The target is ethanolamine utilization protein EutP from Desulfovibrio.

Target sequence: MRRIMIMGERGAGRRSLARALGQAPVFMPQPLAVEYAGRFIIPPPEFLENRRFYRALITTAADCDSLLFIQDAARRTSAFPPGLARIFNRHVIGIITKTDLPDASLDRAARFLHNAGLQKTYALSVVSGEGMDTLRRNEPALFA

Starting binder, a 70-residue minibinder: MRERREREERLREEIRRAFEARPELTRKYQEAYGAENIDELVDFEYDILDAAGGAMSLDRLMEIQFEAVQ

Predicted structure:
Amino acid sequence: MRRIMIMGERGAGRRSLARALGQAPVFMPQPLAVEYAGRFIIPPPEFLENRRFYRALITTAADCDSLLFIQDAARRTSAFPPGLARIFNRHVIGIITKTDLPDASLDRAARFLHNAGLQKTYALSVVSGEGMDTLRRNEPALFA
Amino acid sequence: MRERREREERLREEIRRAFEARPELTRKYQEAYGAENIDELVDFEYDILDAAGGAMSLDRLMEIQFEAVQ
Repeated sequence: MRRIMIMGERGAGRRSLARALGQAPVFMPQPLAVEYAGRFIIPPPEFLENRRFYRALITTAADCDSLLFIQDAARRTSAFPPGLARIFNRHVIGIITKTDLPDASLDRAARFLHNAGLQKTYALSVVSGEGMDTLRRNEPALFA
Repeated sequence: MRERREREERLREEIRRAFEARPELTRKYQEAYGAENIDELVDFEYDILDAAGGAMSLDRLMEIQFEAVQ
């Protein structure tokens, strides 16, 4: 089974994205627990937000073929360390979420993900559906 | 237990020396990372290398990190 880890800060929409990709989370989120939704593995946001938990991110990623880095377009900061995407030695895809919000900035979010080591990102809204067709065309394995 | 702690201490000192050998790039990475002191970078580096179980070398990890701030 191909596993996909979804990483992002609190409120970035990790569970909503998994649902939009066809793998609805079944259980309520638990503190500091990794959540499994079909082929998706969803670490708690603390694993990204607290650099002391990065051991857990590395070990969890070992079970995955691909990683999704999710950046909330309305945030003015980012928890992703510089170059993180390249450290995992895995296929990493950047997703810019919350693009429907008034404070959203695609350029700012793209700069955060670029700093994290990603060249190509996909901007989308799970609320409006905007950008989902582009993601499906370019990353069809996410929709399997 | 004593041998594992001694090995950890040796690796942490190696990491610190590697950062100190590249002071300009280390300062750039520290600023971008948001660390107040080098000990935070050493901890971060150690945690990654230990979790990787030999699949990542210090030299390769630092190359990735420094490239991200150049």

Every structure and every effect on binding we discuss comes from a computer prediction, with no laboratory test behind it.

We begin with Y29L/L61K. Tyr29, in the binder's second helix, rests against the target's Pro82, and Leu61, in its fourth, against the target's Ile87. This mutant shows poorer predicted binding and cannot be placed reliably. Losing a ring beside proline could hurt, as could putting a charge beside isoleucine. The starting design remains the parent, our best so far.

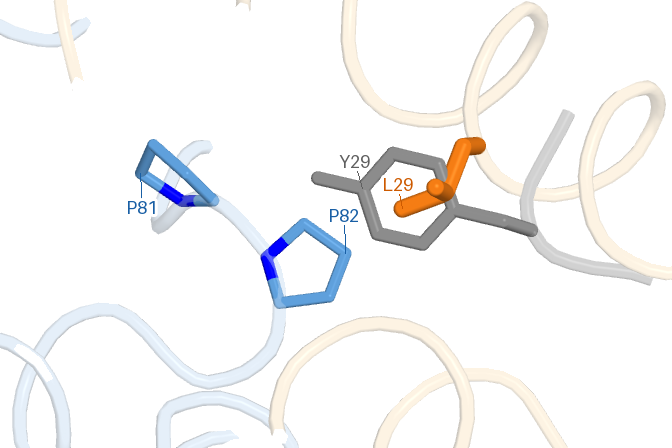
Y29L near the target's Pro81 and Pro82, with the old side chain gray, the new one orange and target residues blue, as in all the close-ups. These views use one predicted model apiece and draw its polar contacts as dashes; the text counts only contacts that most of the models share.

With M1H we modify the binder's first residue, which has no lasting contact with the target, and predicted affinity holds about steady. His1 also stays clear. Elsewhere, the binder's Tyr29 gains a hydrogen bond to the target's Pro82 backbone and its Tyr33 meets Pro81, without evident benefit. We keep the parent.

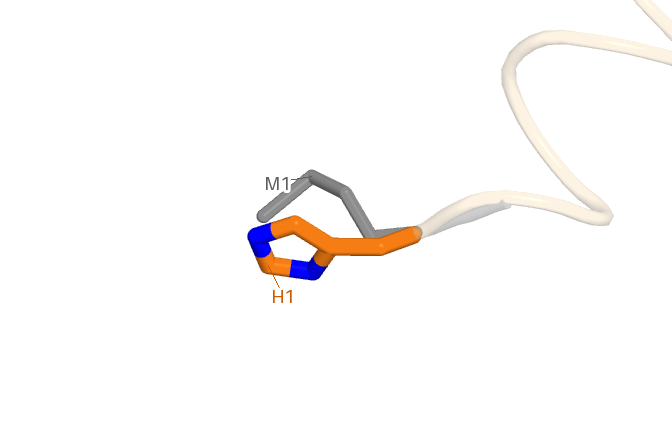
M1H, with no target residue near enough to draw.

Now take F44I/R60T. Phe44, in the binder's third helix, lies against the target's Tyr54 and Pro81, while Arg60, in the fourth, sits near the like-charged target residue Arg86. The mutant is predicted to bind much less strongly, and no dependable complex emerges. Any relief from repulsion may be outweighed by losing the ring, though we cannot separate the changes.

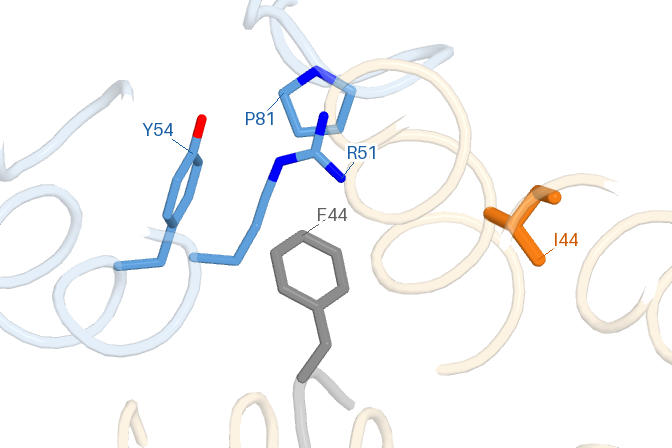
F44I overlaid on the parent's pose, with the target's Arg51, Tyr54 and Pro81.

Here is the binder carrying M56F, at a loop position where methionine touches the target's Ile87. It falls far short of the parent in predicted binding, and its placement becomes uncertain. Both residues are hydrophobic, so shape is the likely issue: a rigid ring may not fit where a flexible chain does.

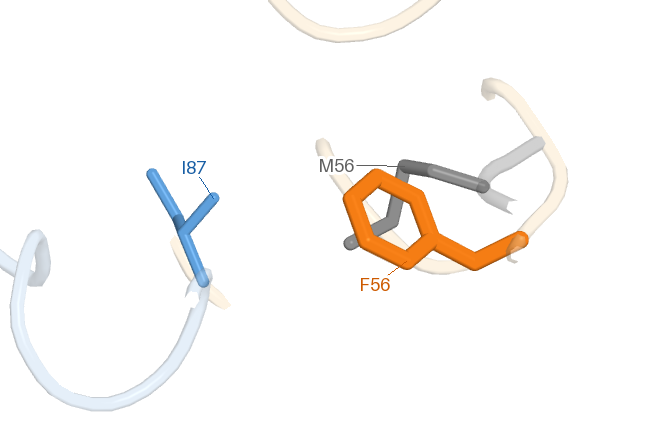
M56F beside the target's Ile87.

Next comes A32D/A55S. The binder's Ala32, in the second helix, grazes the target's Pro82, and its loop residue Ala55 makes no regular contact. The prediction is weaker binding than the parent's. The binder shifts, with Asp32 forming a salt bridge to the target's Arg111, touching Phe112 and making a backbone hydrogen bond with Ser78, while Ser55 stays free. The binder's Tyr33 loses the target's Arg51 and its Ile48 loses Ile87, so the new contacts apparently fail to repay the old.

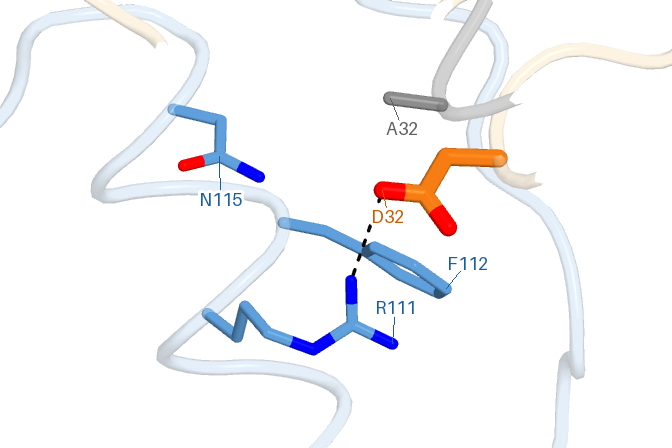
A32D, with the old binder overlaid on the new pose, near the target's Arg111, Phe112 and Asn115.

L61M/E67W alters the binder's fourth helix, where Leu61 touches the target's Ile87 and Glu67 forms a salt bridge with Arg86. This mutant shows far poorer predicted binding, with no trustworthy arrangement on the target. Trading a charge partner for bulky tryptophan looks the harsher change, but methionine may contribute.

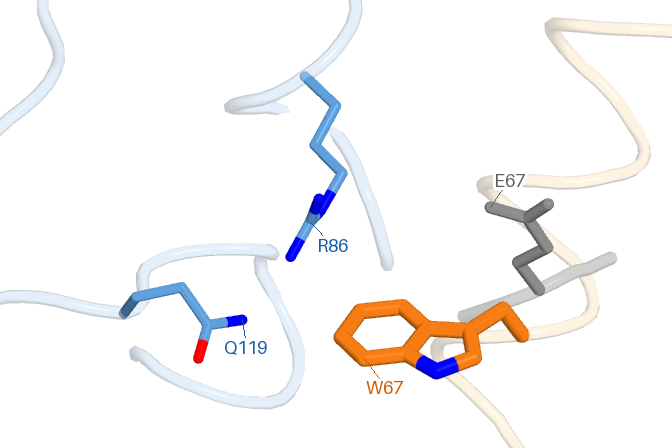
E67W near the target's Arg86 and Gln119.

Through E45S/M56I we replace the binder's Glu45, a third-helix residue with no stable target contact, and Met56, the loop neighbor of the target's Ile87. Predicted affinity rises. Ser45 stays off the target and Ile56 still meets Ile87, so the contacts do not explain the gain. Compact isoleucine may suit the loop, but serine could matter too. This mutant becomes the parent.

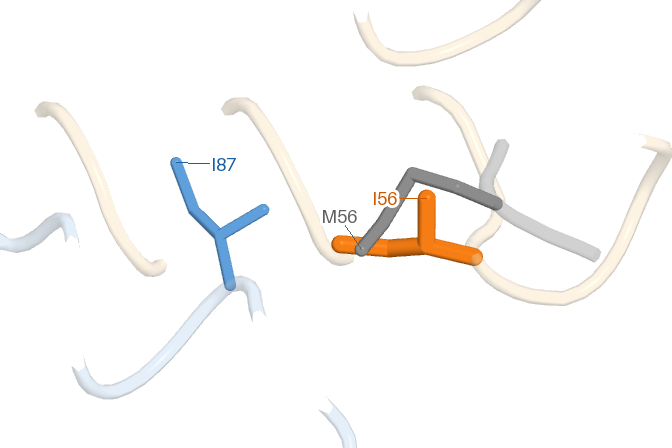
M56I beside the target's Ile87.

Consider Y33L. Tyr33, in the binder's second helix, leans on the target's Arg51 and shares a backbone hydrogen bond with it. The mutant is predicted to bind more strongly. Leu33 preserves both interactions and adds the target's Pro81. Arg51 also gains a salt bridge with the binder's Glu40 and contact with its Phe44, suggesting that the smaller side chain lets these neighbors close in. We carry Y33L forward.

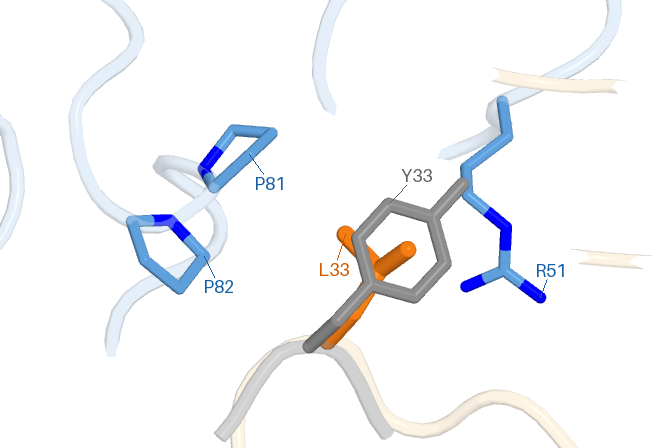
Y33L with the target's Arg51, Pro81 and Pro82.

Our next mutant carries Y29K/I48V. The binder's Tyr29 covers the target's Pro82, and Ile48, in its third helix, touches the target's Ile87 in the starting structure. The mutant greatly underperforms the parent in predicted binding and finds no convincing position. Lysine offers proline no flat face, and valine has less reach than isoleucine, so both hydrophobic contacts may suffer.

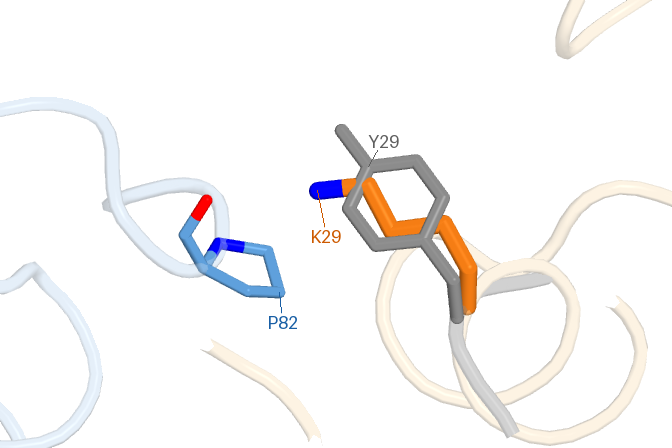
Y29K overlaid on the parent's pose, beside the target's Pro82.

In F44P/E67I, we exchange the binder's Phe44, now touching the target's Arg51, Tyr54 and Pro81, and Glu67, the partner of the target's Arg86. Binding is predicted to weaken sharply, and the complex is left undetermined. Proline removes the aromatic ring and tends to disrupt helices, while isoleucine cannot form a salt bridge. Either could be responsible.

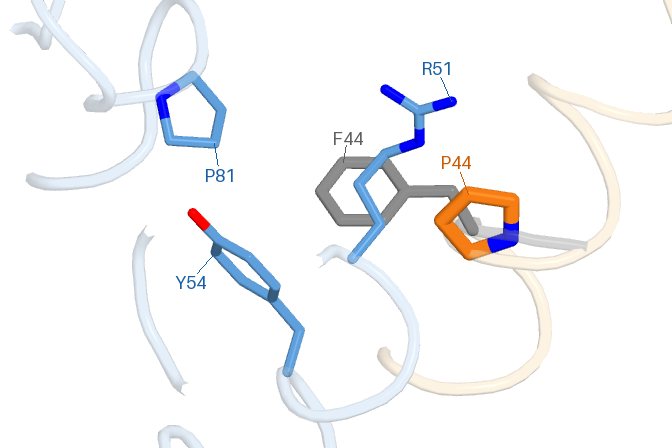
F44P overlaid on the parent's pose, with the target's Arg51, Tyr54 and Pro81.

A32R/F44I pairs a change at the binder's Ala32, on the fringe of the target's Pro82, with another at Phe44, amid the target's Arg51, Tyr54 and Pro81. The mutant shows poorer predicted binding. Arg32 makes fuller contact with Pro82, but Ile44 keeps only Arg51 and Tyr54. Isoleucine seems unable to span the patch as the ring does, although the added positive charge could also cost something.

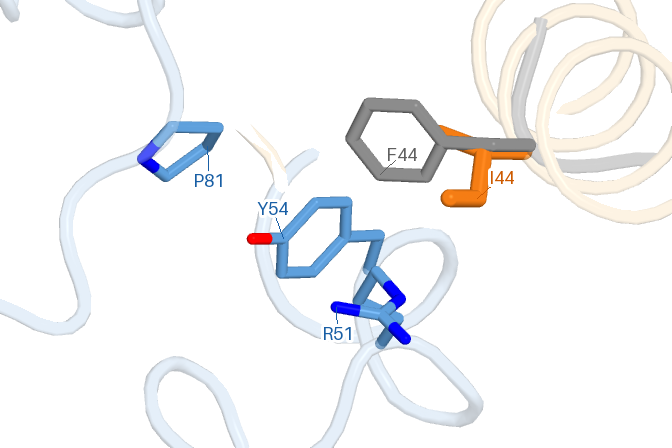
F44I with the target's Arg51, Tyr54 and Pro81.

With A35Q/E40D we modify two binder neighbors of the target's Arg51: Ala35, which brushes it from a loop, and Glu40, which forms a salt bridge from the third helix. Predicted affinity falls steeply, and no credible docking remains. Aspartate keeps the charge but may be too short for the bridge, and glutamine may crowd the loop.

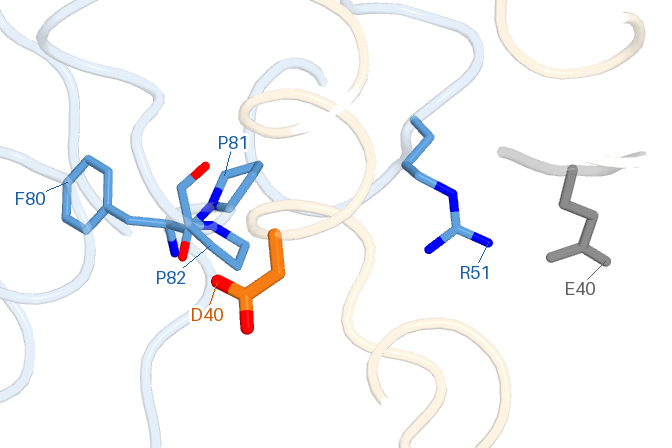
E40D overlaid on the parent's pose, near the target's Arg51, Phe80, Pro81 and Pro82.

Now we try D50L/A68Y. Asp50, in the binder's third helix, lies along the target's Arg55 and pairs with its charge, while Ala68, in the fourth, sits against the target's Pro82. The mutant is expected to bind far less strongly, and its position is unresolved. Tyrosine may be too large for alanine's space, and leucine takes a polar partner away from the arginine.

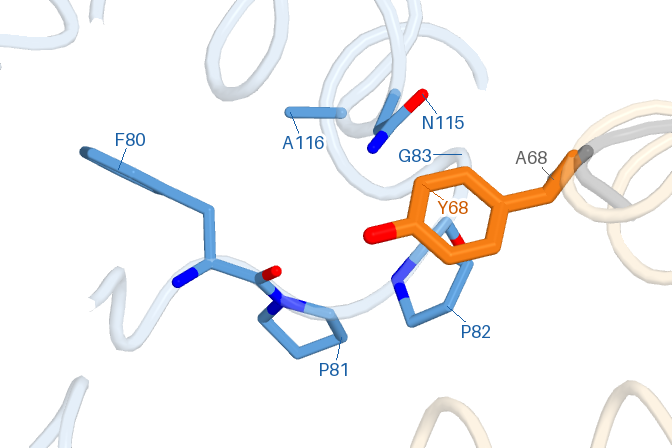
A68Y overlaid on the parent's pose, near the target's Pro81, Pro82, Gly83 and Asn115.

Here the binder carries A52K/Q65F. Its Ala52, in the third helix, just reaches the target's Ile58, and its Gln65, in the fourth, has no persistent contact. This mutant outperforms the parent in predicted binding. Lys52 lies along Ile58 and hydrogen-bonds to the backbone of the target's Ile87, while Phe65 skims Pro82 and Ile87. The binder's Tyr29 also gains a hydrogen bond to the Pro82 backbone, and its Ile48 meets Ile58. Lysine's greasy stem and polar tip seem well suited here, though neither change is tested alone. Both enter the new parent.

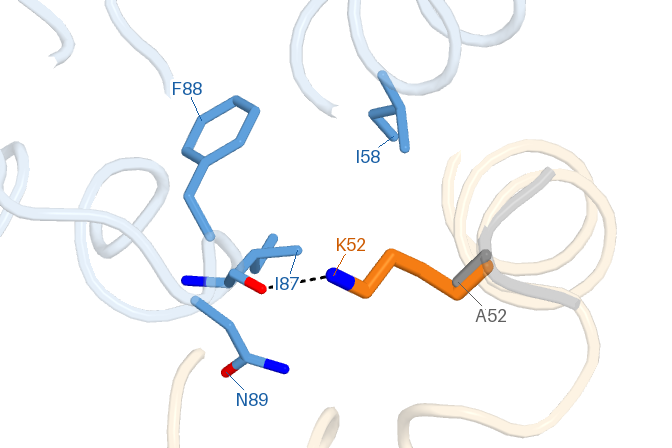
A52K with the target's Ile58, Ile87, Phe88 and Asn89.

We turn to L33W/D50E. The binder's Leu33 touches the target's Arg51 and Pro81, and its Asp50 bridges to Arg55. The prediction is weakened binding. Trp33 adds the target's Tyr54 and Pro82, but the binder's Phe44 loses Arg51 and its Ile64 loses Ile87. Glu50 touches Arg55 without the salt bridge. The large ring may displace its neighbors, so extra contacts at one position need not help the whole.

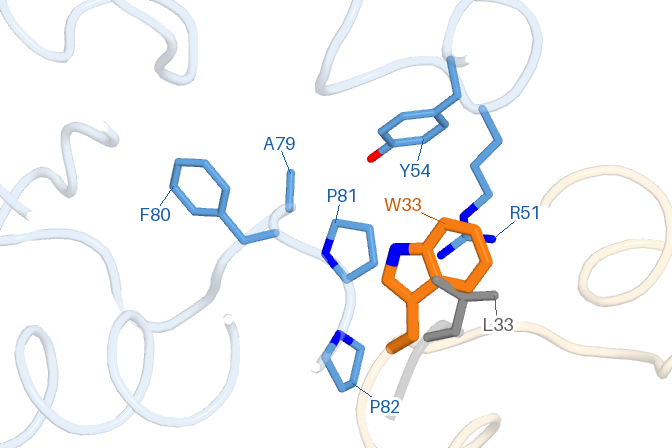
L33W with the target's Arg51, Tyr54, Pro81 and Pro82.

L33Q changes only the binder's Leu33, that same neighbor of the target's Arg51 and Pro81. The mutant shows poorer predicted binding. Gln33 retains those contacts and the backbone hydrogen bond, and even reaches Pro82. The likely difference is chemical, since a polar amide is costlier than leucine to bury against prolines.

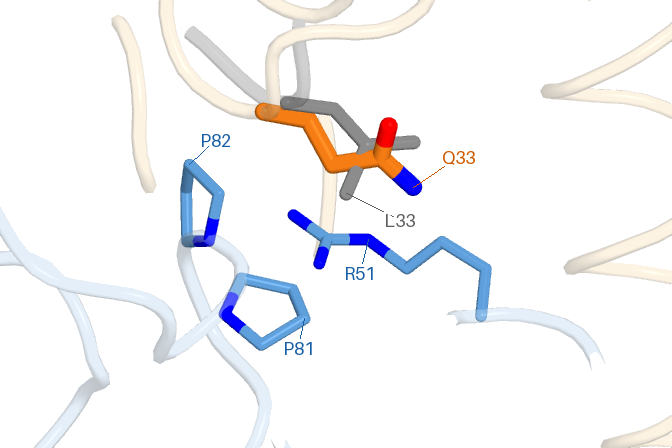
L33Q with the target's Arg51, Pro81 and Pro82.

Through F44V/D50N we alter the binder's Phe44, set against the target's Arg51, Tyr54 and Pro81, and Asp50, paired with Arg55. Predicted affinity drops a long way. Val44 holds only Arg51, and Asn50 scarcely reaches Arg55. Two parts of the third helix's grip loosen together, which plausibly accounts for the size of the loss.

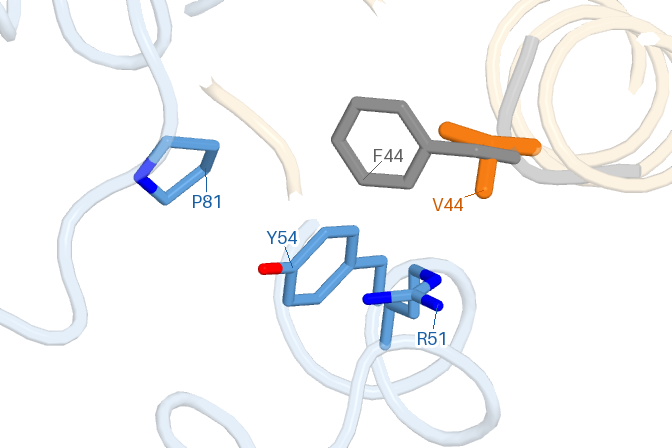
F44V with the target's Arg51, Tyr54 and Pro81.

Take Y29F/Y46I. The binder's Tyr29 rests on the target's Pro82 and hydrogen-bonds to its backbone, while Tyr46, in the third helix, has no consistent target contact. The mutant is predicted to bind less strongly. Phe29 keeps the ring contact but loses the hydrogen bond, and Ile46 stays off the target. That points to the tyrosine hydroxyl, although Y46I could affect the binder's own fold.

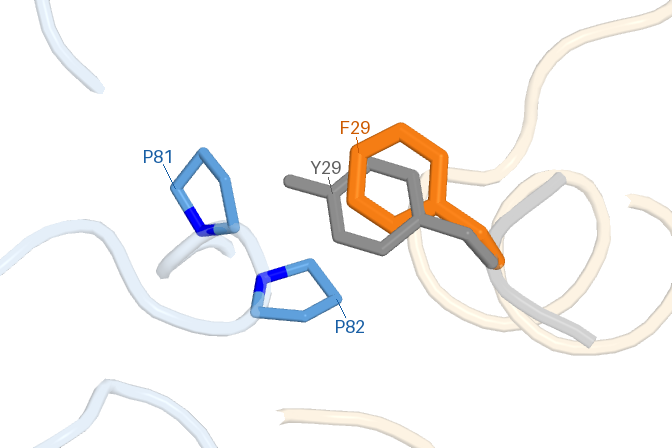
Y29F beside the target's Pro81 and Pro82.

Here is the binder carrying D50Q, which replaces the aspartate that touches the target's Arg55 and pairs with its charge. It roughly matches the parent in predicted binding. Gln50 stays against Arg55 without a salt bridge, so the charge appears dispensable, and the earlier losses involving this position may owe much to the accompanying changes. We keep the parent.

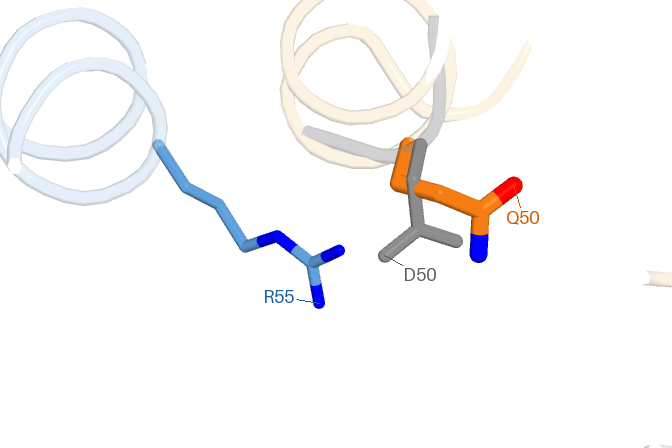
D50Q beside the target's Arg55.

The best design overall therefore carries Y33L/E45S/A52K/M56I/Q65F. It is predicted to bind far better than the starting design, with a confidently modelled interface.

Final sequence: MRERREREERLREEIRRAFEARPELTRKYQEALGAENIDELVDFSYDILDAKGGAISLDRLMEIFFEAVQ

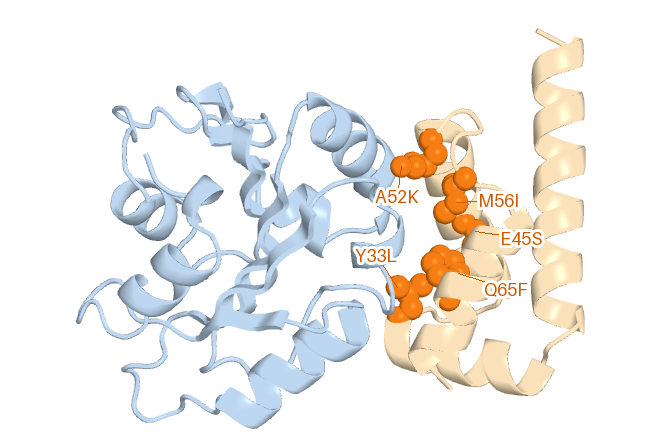
The final complex, with the target pale blue, the binder pale orange and side chains that differ from the start as orange spheres.

So what does this target want? The predictions favor well-fitted hydrophobic side chains around its Tyr54, Pro81 and Pro82. On the binder, that means leucine at 33, the clearest single improvement, along with phenylalanine at 44, tyrosine at 29 and probably a small residue at 68. Around the target's Ile58 and Ile87, they favor keeping the binder's Ile48, Ala51, Leu61 and Ile64, with Lys52 reaching to the target backbone. Ile56 and Phe65 arrive in improved mutants, but neither is a firm contact in the final complex.

The target's arginines are met by polar partners: the binder's Glu40 for Arg51, Glu67 for Arg86, and Asp47 and Asp50 for Arg55, with glutamine serving about as well at 50.

The predictions argue against phenylalanine at binder position 56 and glutamine at 33. With less certainty, because these changes come in pairs, they also discourage a large ring at 33, removing the rings at 29 and 44, shortening Glu40, replacing Glu67 with a hydrophobic residue, and placing a charge at 32 or 61.